# Designing a minibinder for a thioredoxin domain

The target is a thioredoxin domain-containing protein from Sphingomonadales.

Target sequence: MNVRAFAWLAPLALLACSPDQSPAAPPLEGARIGGSFALTDQDGKRLSDSALAGRYRIMYFGYTFCPDVCPVDVQNLAAGLKLLERSAPALAKRVVPVFITIDPERDTSPVLKQFVSAFHPRMIGLTGTSEEISKVAKEFAIFYQRGKGTADGYMMDHSRQAYLMSPDGKPLALLPQDGTPQAIADEIKRWAK

Starting minibinder: MDKDYTFKEVMEEVFKSLKEEGKLGEFPKELIRHYVRKNKNDEGARDQIKSGMAYLKYASEWFKDPDYKKGAIEAKKVLEDLFYEK

Modelled complex:
């Protein structure tokens, strides 16, 4: 469904209310997802949302002591971006993958540095205080809570959605982190122009 | 089983085995073999296999459960041996 625009065009036929070639609006356009943040990256440096201005972002929230789900989702998102880097390199270099921890007590900058390096050389890992993480998680509609105890301490329950964000920090679409790398690449290409 | 597994699905079975059985079971090991031999010449699949090996190294270094660590080391070695196999 078009957000508002018409497209055409064969010869002008007579469309009063719908141009026939307008691109579809991004699925999350206008949603209350996103907001300001200031966090600490995997090198121990402060990074605000404004430092990402001008770049599309793949935003995923998880934790590094996740024995199963997070590494699979993050690997898949990274694989999708790597496919895009081969097929549309100029577009792909404007997309930055961002991993934000929901478990800052265990996910320190050195832990995040080793973790993100397994998946993509441009991946940014972000941690912070529990208060800072709580704020950004709420801004992105990410639910999380401490779950079952394990030999490694505890698991975290958390939302698995991956967001594609515009260069000005507005939400565009969910990426199919549970699909194929090609499906992820296709969705990025659809909305990142 | 006559299913073409994606790398994501292979790794899900690997992690399920490590978490639930405390070791790399025969089924996920066979999935690794089938996937790598079928797909190791595909550039995208090669990138995924490399990322999988890198993550398994991370897991073996940072997790404390000795059975999980040992299983991660074994899974990495199975991937590695097949990835570099001629």
């Amino acid at each position: 469904m078009n957000v508002r625009a018409f497209a055409w065009l064969a010869p002008l036929a007579l469309l009063a209310c719908s141009p026939d070639q307008s691109p579809a609006a991004p699925p999350l356009e206008g949603a209350r997802i996103g907001g300001s943040f200031a966090l600490t990256d995997q090198d121990g440096k402060r990074l605000s949302d404004s430092a990402l201005a001008g770049r599309y972002r793949i935003m995923y929230f998880g934790y590094t002591f996740c024995p199963d789900v997070c590494p699979v989702d993050v690997q898949n998102l990274a694989a999708g971006l790597k496919l895009l880097e081969r097929s549309a390199p100029a577009l792909a270099k404007r997309v930055v993958p961002v991993f934000i921890t929901i478990d800052p007590e265990r996910d320190t900058s050195p832990v995040l540095k080793q973790f993100v390096s397994a998946f993509h050389p441009r991946m940014i890992g972000l941690t912070g205080t529990s208060e800072e993480i709580s704020k950004v998680a709420k801004e992105f509609a990410i639910f999380y809570q401490r779950g079952k105890g394990t030999a490694d301490g505890y698991m975290m329950d958390h939302s698995r959605q991956a967001y594609l964000m515009s260069p000005d920090g507005k939400p565009l679409a969910l990426l199919p982190q549970d699909g194929t790398p090609q499906a992820i690449a296709d969705e990025i290409k659809r909305w990142a122009k | 089983m006559d299913k073409d597994y994606t790398f994501k699905e292979v790794m899900e079975e690997v992690f399920k085995s490590l978490k639930e059985e405390g070791k790399l079971g025969e089924f996920p090991k066979e999935l690794i073999r089938h996937y790598v031999r079928k797909n190791k010449n595909d550039e995208g699949a090669r990138d995924q296999i490399k990322s999988g090996m890198a993550y398994l190294k991370y897991a073996s270094e940072w997790f404390k459960d000795p059975d999980y660590k040992k299983g991660a080391i074994e899974a990495k070695k199975v991937l590695e041996d097949l990835f570099y196999e001629k």

Every structure and every effect on binding described here is a computational prediction, not a measurement.

## The aromatic stretch of helix 3

What happens when G52N and Y55V are made together in the binder's helix 3?

Result: The candidate is a far poorer predicted binder than the start, which remains the running best. Binder Y55 originally rests against target P71, F115 and F119 and hydrogen bonds to the C66 backbone, while binder G52 grazes target Q75. The mutant cannot be placed reliably on the target. Valine may leave a hydrophobic patch unfilled, or asparagine may crowd a spot suited to glycine, but the effects cannot be separated.

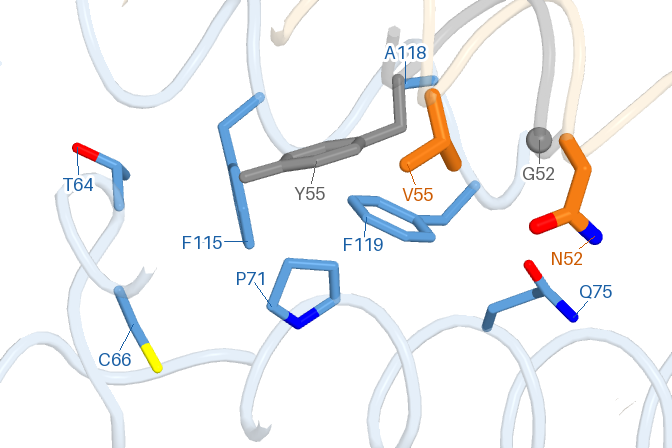
G52N and Y55V near target P71, Q75, F115 and F119, with old side chains in gray, new ones in orange and target residues in blue. These views use one predicted model apiece and draw its polar contacts as dashes; only those that persist from model to model count as bonds in the text.

What does Y58F, one turn further along the helix, do?

Result: This candidate is predicted to bind much more tightly and becomes the running best. The tyrosine hydrogen bonds to target T64 and lies against V111, Q114 and F115. Phenylalanine keeps that packing and now simply packs against T64, while binder K19 gains contact with target P67. A plausible inference is that burying the hydroxyl costs more than its hydrogen bonds repay.

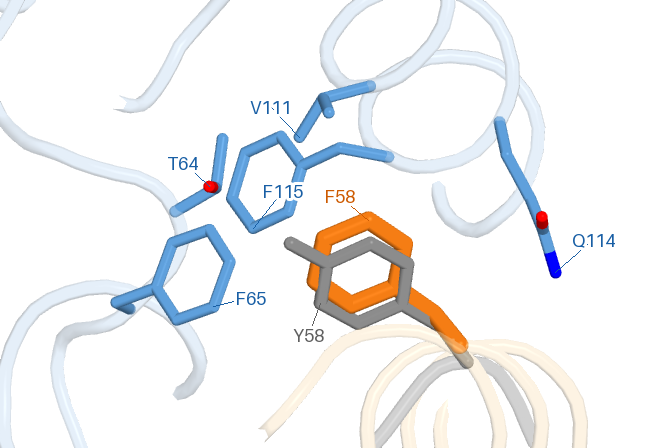
Y58F beside target T64, V111, Q114 and F115.

How do F58I and W62T fare, replacing two rings with smaller, branched side chains?

Result: The pair is predicted to be deleterious and is dropped. Of the phenylalanine's partners, isoleucine keeps only target Q114. Threonine touches target F65 but gives up the tryptophan's packing against V111 and Q114 and its hydrogen bond to Q114. Binder Y55 also loses its bond to target C66. The smaller side chains probably cover this surface less well, though neither mutation is tested alone.

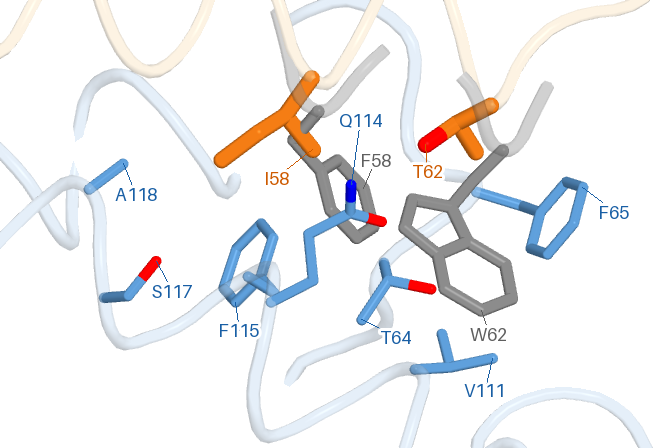
F58I and W62T with target T64, F65, V111, Q114 and F115.

Does K57Y, on the same helix, change the prediction?

Result: Binding is predicted to be much weaker, so the lysine stays. It only brushes target Q114, and the tyrosine variant yields no trustworthy model of the complex. The contacts do not explain so large a loss.

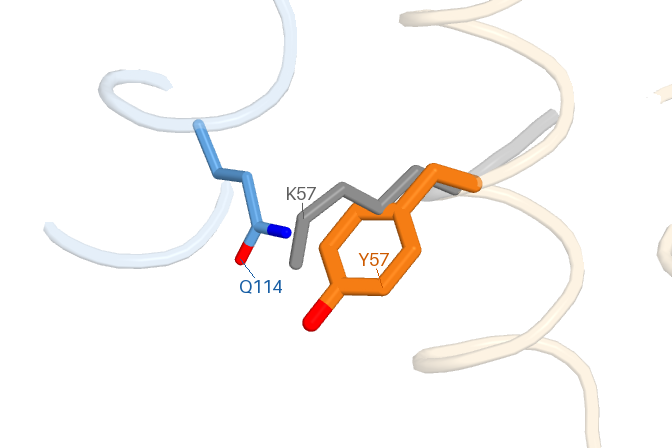
K57Y next to target Q114.

## The two ends of helix 3

What comes of adding a hydroxyl with F63Y, in the loop after helix 3?

Result: The candidate is a poorer predicted binder, and the running best is unchanged. Both rings sit against target F65 and P67. Tyrosine also touches target D152 and hydrogen bonds to the backbone of T64, F65 and C66. As at binder position 58, such bonds may not compensate for stripping water from a polar group.

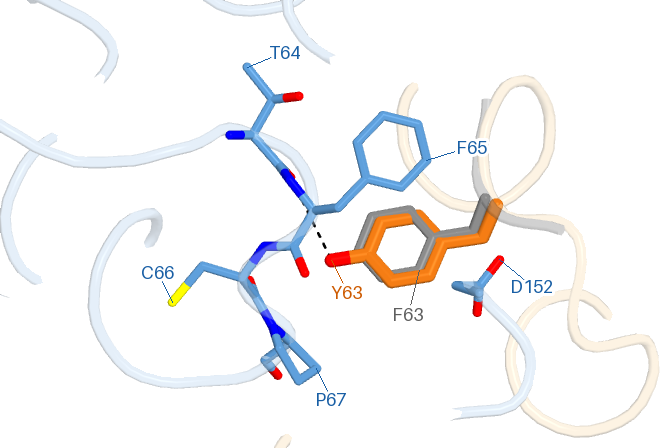
F63Y with target T64, F65, C66, P67 and D152.

What about G44L, near the beginning of helix 3?

Result: The mutation is predicted to be beneficial and joins Y58F in the running best. Glycine has no side chain and scarcely reaches target R86, whereas leucine settles against target A79, L83 and P181. Covering this nonpolar patch is the likely benefit, and leucine's greater preference for helices may help too.

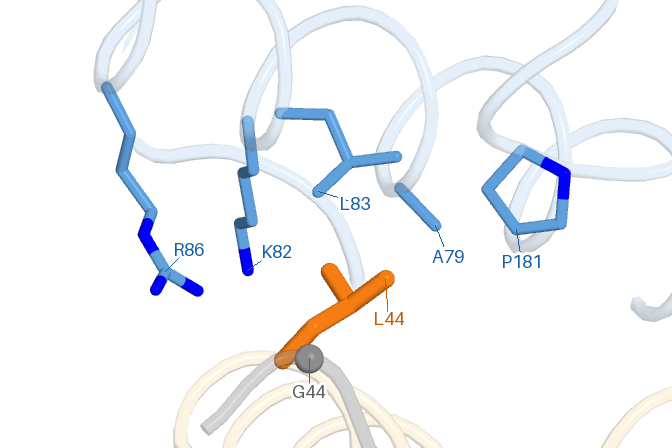
G44L facing target A79, L83, R86 and P181.

Back in the loop, how does the binder respond to F63L with D65Q?

Result: Predicted binding is about the same, and neither mutation is kept. Leucine still meets target F65 and P67 but no longer D152. Binder D65 touches target A151 and makes a backbone hydrogen bond to D152, with the two negative charges close together. Glutamine removes that repulsion and bonds to the target's G153 backbone instead. Binder K64 meanwhile trades its bond to target D152 for contact with F65, so gains and losses may cancel.

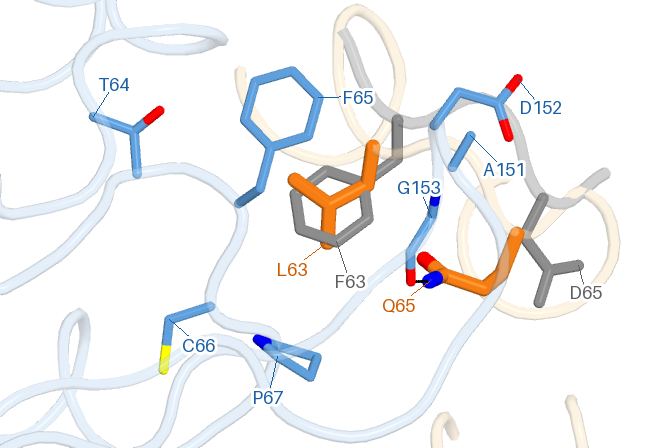
F63L and D65Q near target F65, P67, A151, D152 and G153.

## Polar side chains on helices 1 and 3

What is the effect of shortening a helix 1 side chain with K8S?

Result: It is predicted to be neutral, and the running best keeps K8. The lysine lies along target V72 and D178, while serine hydrogen bonds to target N76 instead. The two arrangements appear to be worth about the same.

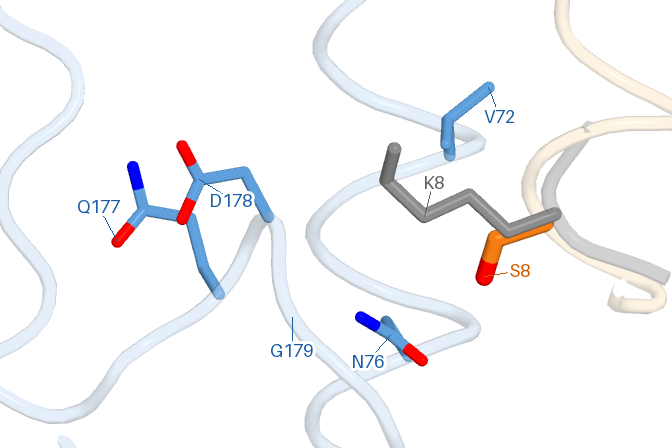
K8S near target V72, N76 and D178.

And K8R, which preserves the positive charge?

Result: The candidate is neither a better nor a poorer predicted binder and is set aside. Arginine keeps the lysine's partners, adds target N76 and hydrogen bonds to the D178 backbone, while binder D47 loses contact with target K82. With three side chains faring alike, binder position 8 seems permissive.

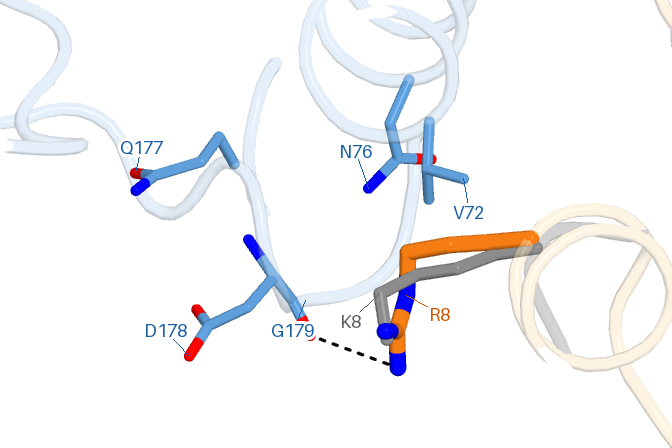
K8R alongside target V72, N76 and D178.

How does Q48E, which adds a negative charge to helix 3, compare?

Result: Predicted binding hardly moves, so glutamine is retained. It packs against target Q75 and A79 and hydrogen bonds to Q75, whereas glutamate keeps only the A79 contact. This link to Q75 apparently contributes little overall.

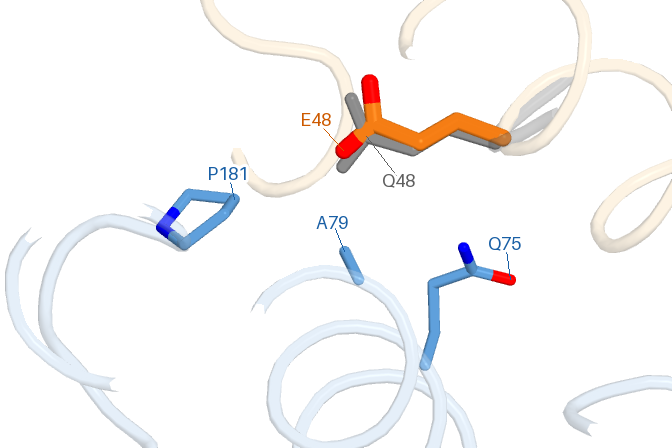
Q48E with target Q75, A79 and P181.

What does K57S do further along that helix?

Result: This mutation is predicted to be neutral and is not carried forward. Serine, like lysine, only skims target Q114. The positive charge looks dispensable, suggesting that the K57Y penalty comes from introducing tyrosine, perhaps through its bulk.

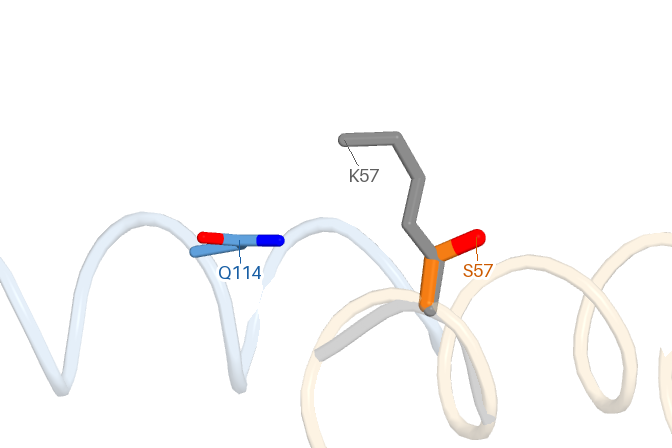
K57S beside target Q114.

## The flanks and center of the interface

What follows from pairing E12D in helix 1 with K64L in the loop?

Result: The candidate is predicted to bind more weakly, and both mutations are discarded. The shorter aspartate nearly loses the glutamate's contact with target V72. Leucine touches target D152 but lacks the backbone hydrogen bond that binder K64 makes to it. Nearby, binder F63 lets go of target D152, and binder D65 loses its packing against target A151 and its bond to D152. A loosened loop could be responsible, but so could E12D.

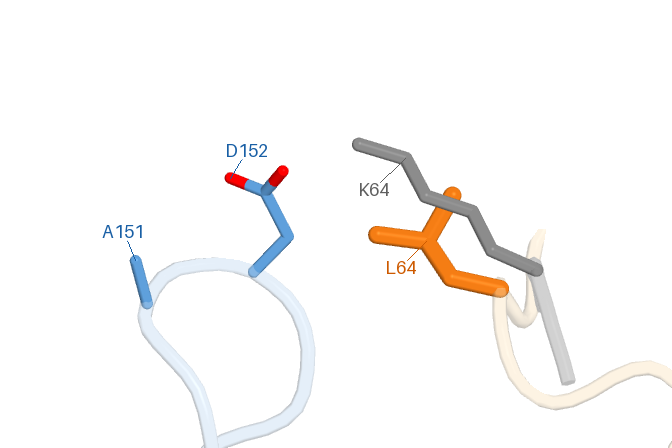
K64L with target A151 and D152.

How do F15L in helix 1 and L44F in helix 3 work together?

Result: They give a better predicted binder, which becomes the running best. Binder L15 keeps contact with target D68 and P71 but gives up V72. Binder F44 covers target A79, L83 and P181, as leucine does, and extends to R86.

The surrounding contacts shift as well. Binder D47 gains a salt bridge to target K82 as binder E43 loses one to target R86. Binder K8 and K19 gain packing against target N76 and D68, respectively, and binder Q48 loses some contact with target Q75. Fuller coverage by the ring at position 44 is a reasonable explanation, but the credit belongs to the pair.

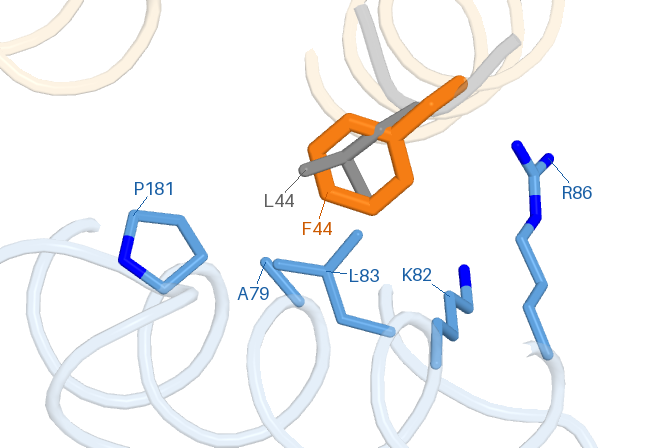
L44F among target A79, K82, L83, R86 and P181.

What does the loop mutation F63L do on its own?

Result: Predicted binding is essentially unchanged, and phenylalanine stays. Leucine holds on to target F65 but loses P67 and D152. Binder K64 exchanges its backbone bond for packing against target F65 and D152, while binder W62 and D65 lose touch with target F65 and A151, respectively. The loop seems able to adjust around a smaller nonpolar side chain.

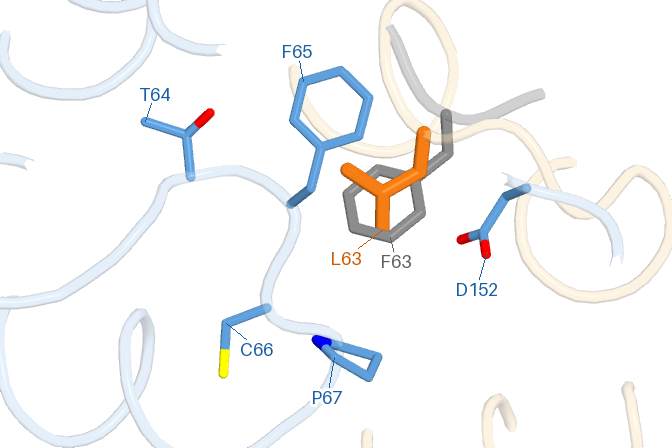
F63L near target F65, P67 and D152.

Does adding a methyl group with S51T, midway along helix 3, matter?

Result: The change is predicted to be neutral and is not adopted. Serine touches target Q75 and hydrogen bonds to K82 and the A118 backbone. Threonine instead leans on target F119, and binder Q48 loses its backbone bond to target Q75. Nonpolar contact may make up for the missing polar ones.

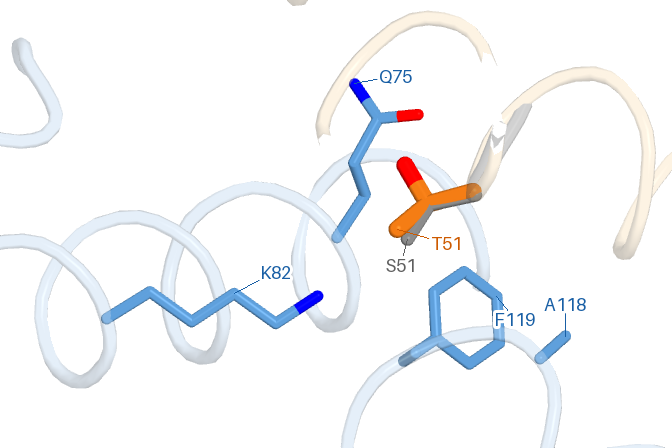
S51T with target Q75, K82, A118 and F119.

## The whole interface

The best design overall carries Y58F, F15L and G44F, the last by way of leucine. It is predicted to bind much more tightly than the start, and its interface is modelled with confidence.

Final sequence: MDKDYTFKEVMEEVLKSLKEEGKLGEFPKELIRHYVRKNKNDEFARDQIKSGMAYLKFASEWFKDPDYKKGAIEAKKVLEDLFYEK

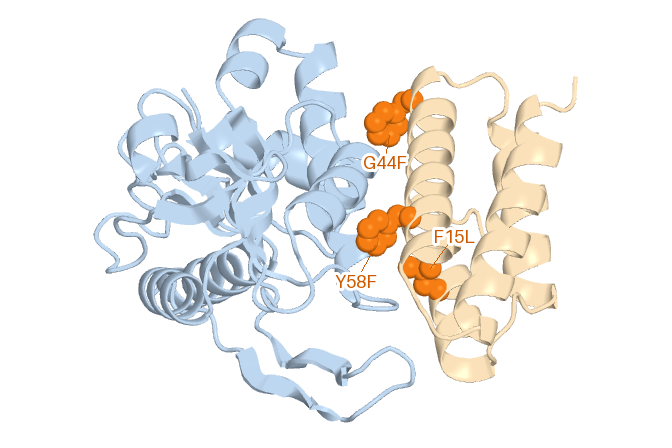
The final complex, with the target in pale blue, the binder in pale orange and the side chains that differ from the start as orange spheres.

The predictions favor a binder whose helix 3 lays large hydrophobic side chains across the target. Phenylalanine suits binder position 58, against target T64, V111, Q114 and F115. Position 44 wants leucine or phenylalanine over target A79, L83 and P181. Binder Y55 and W62 are worth keeping, although the evidence for each comes from paired mutations. In the loop, position 63 accepts phenylalanine or leucine against target F65, and on helix 1, L15 fits against target D68 and P71.

Around this core, the final model has salt bridges from binder K19 to target D68 and from binder D47 to target K82, neither tested directly. Binder positions 8, 48 and 51 tolerate the polar replacements tried.

The predictions disfavor tyrosine at binder positions 57, 58 and 63, as well as G52N with Y55V, F58I with W62T, and E12D with K64L. On this target, they reward well-placed nonpolar packing more than extra hydrogen bonds.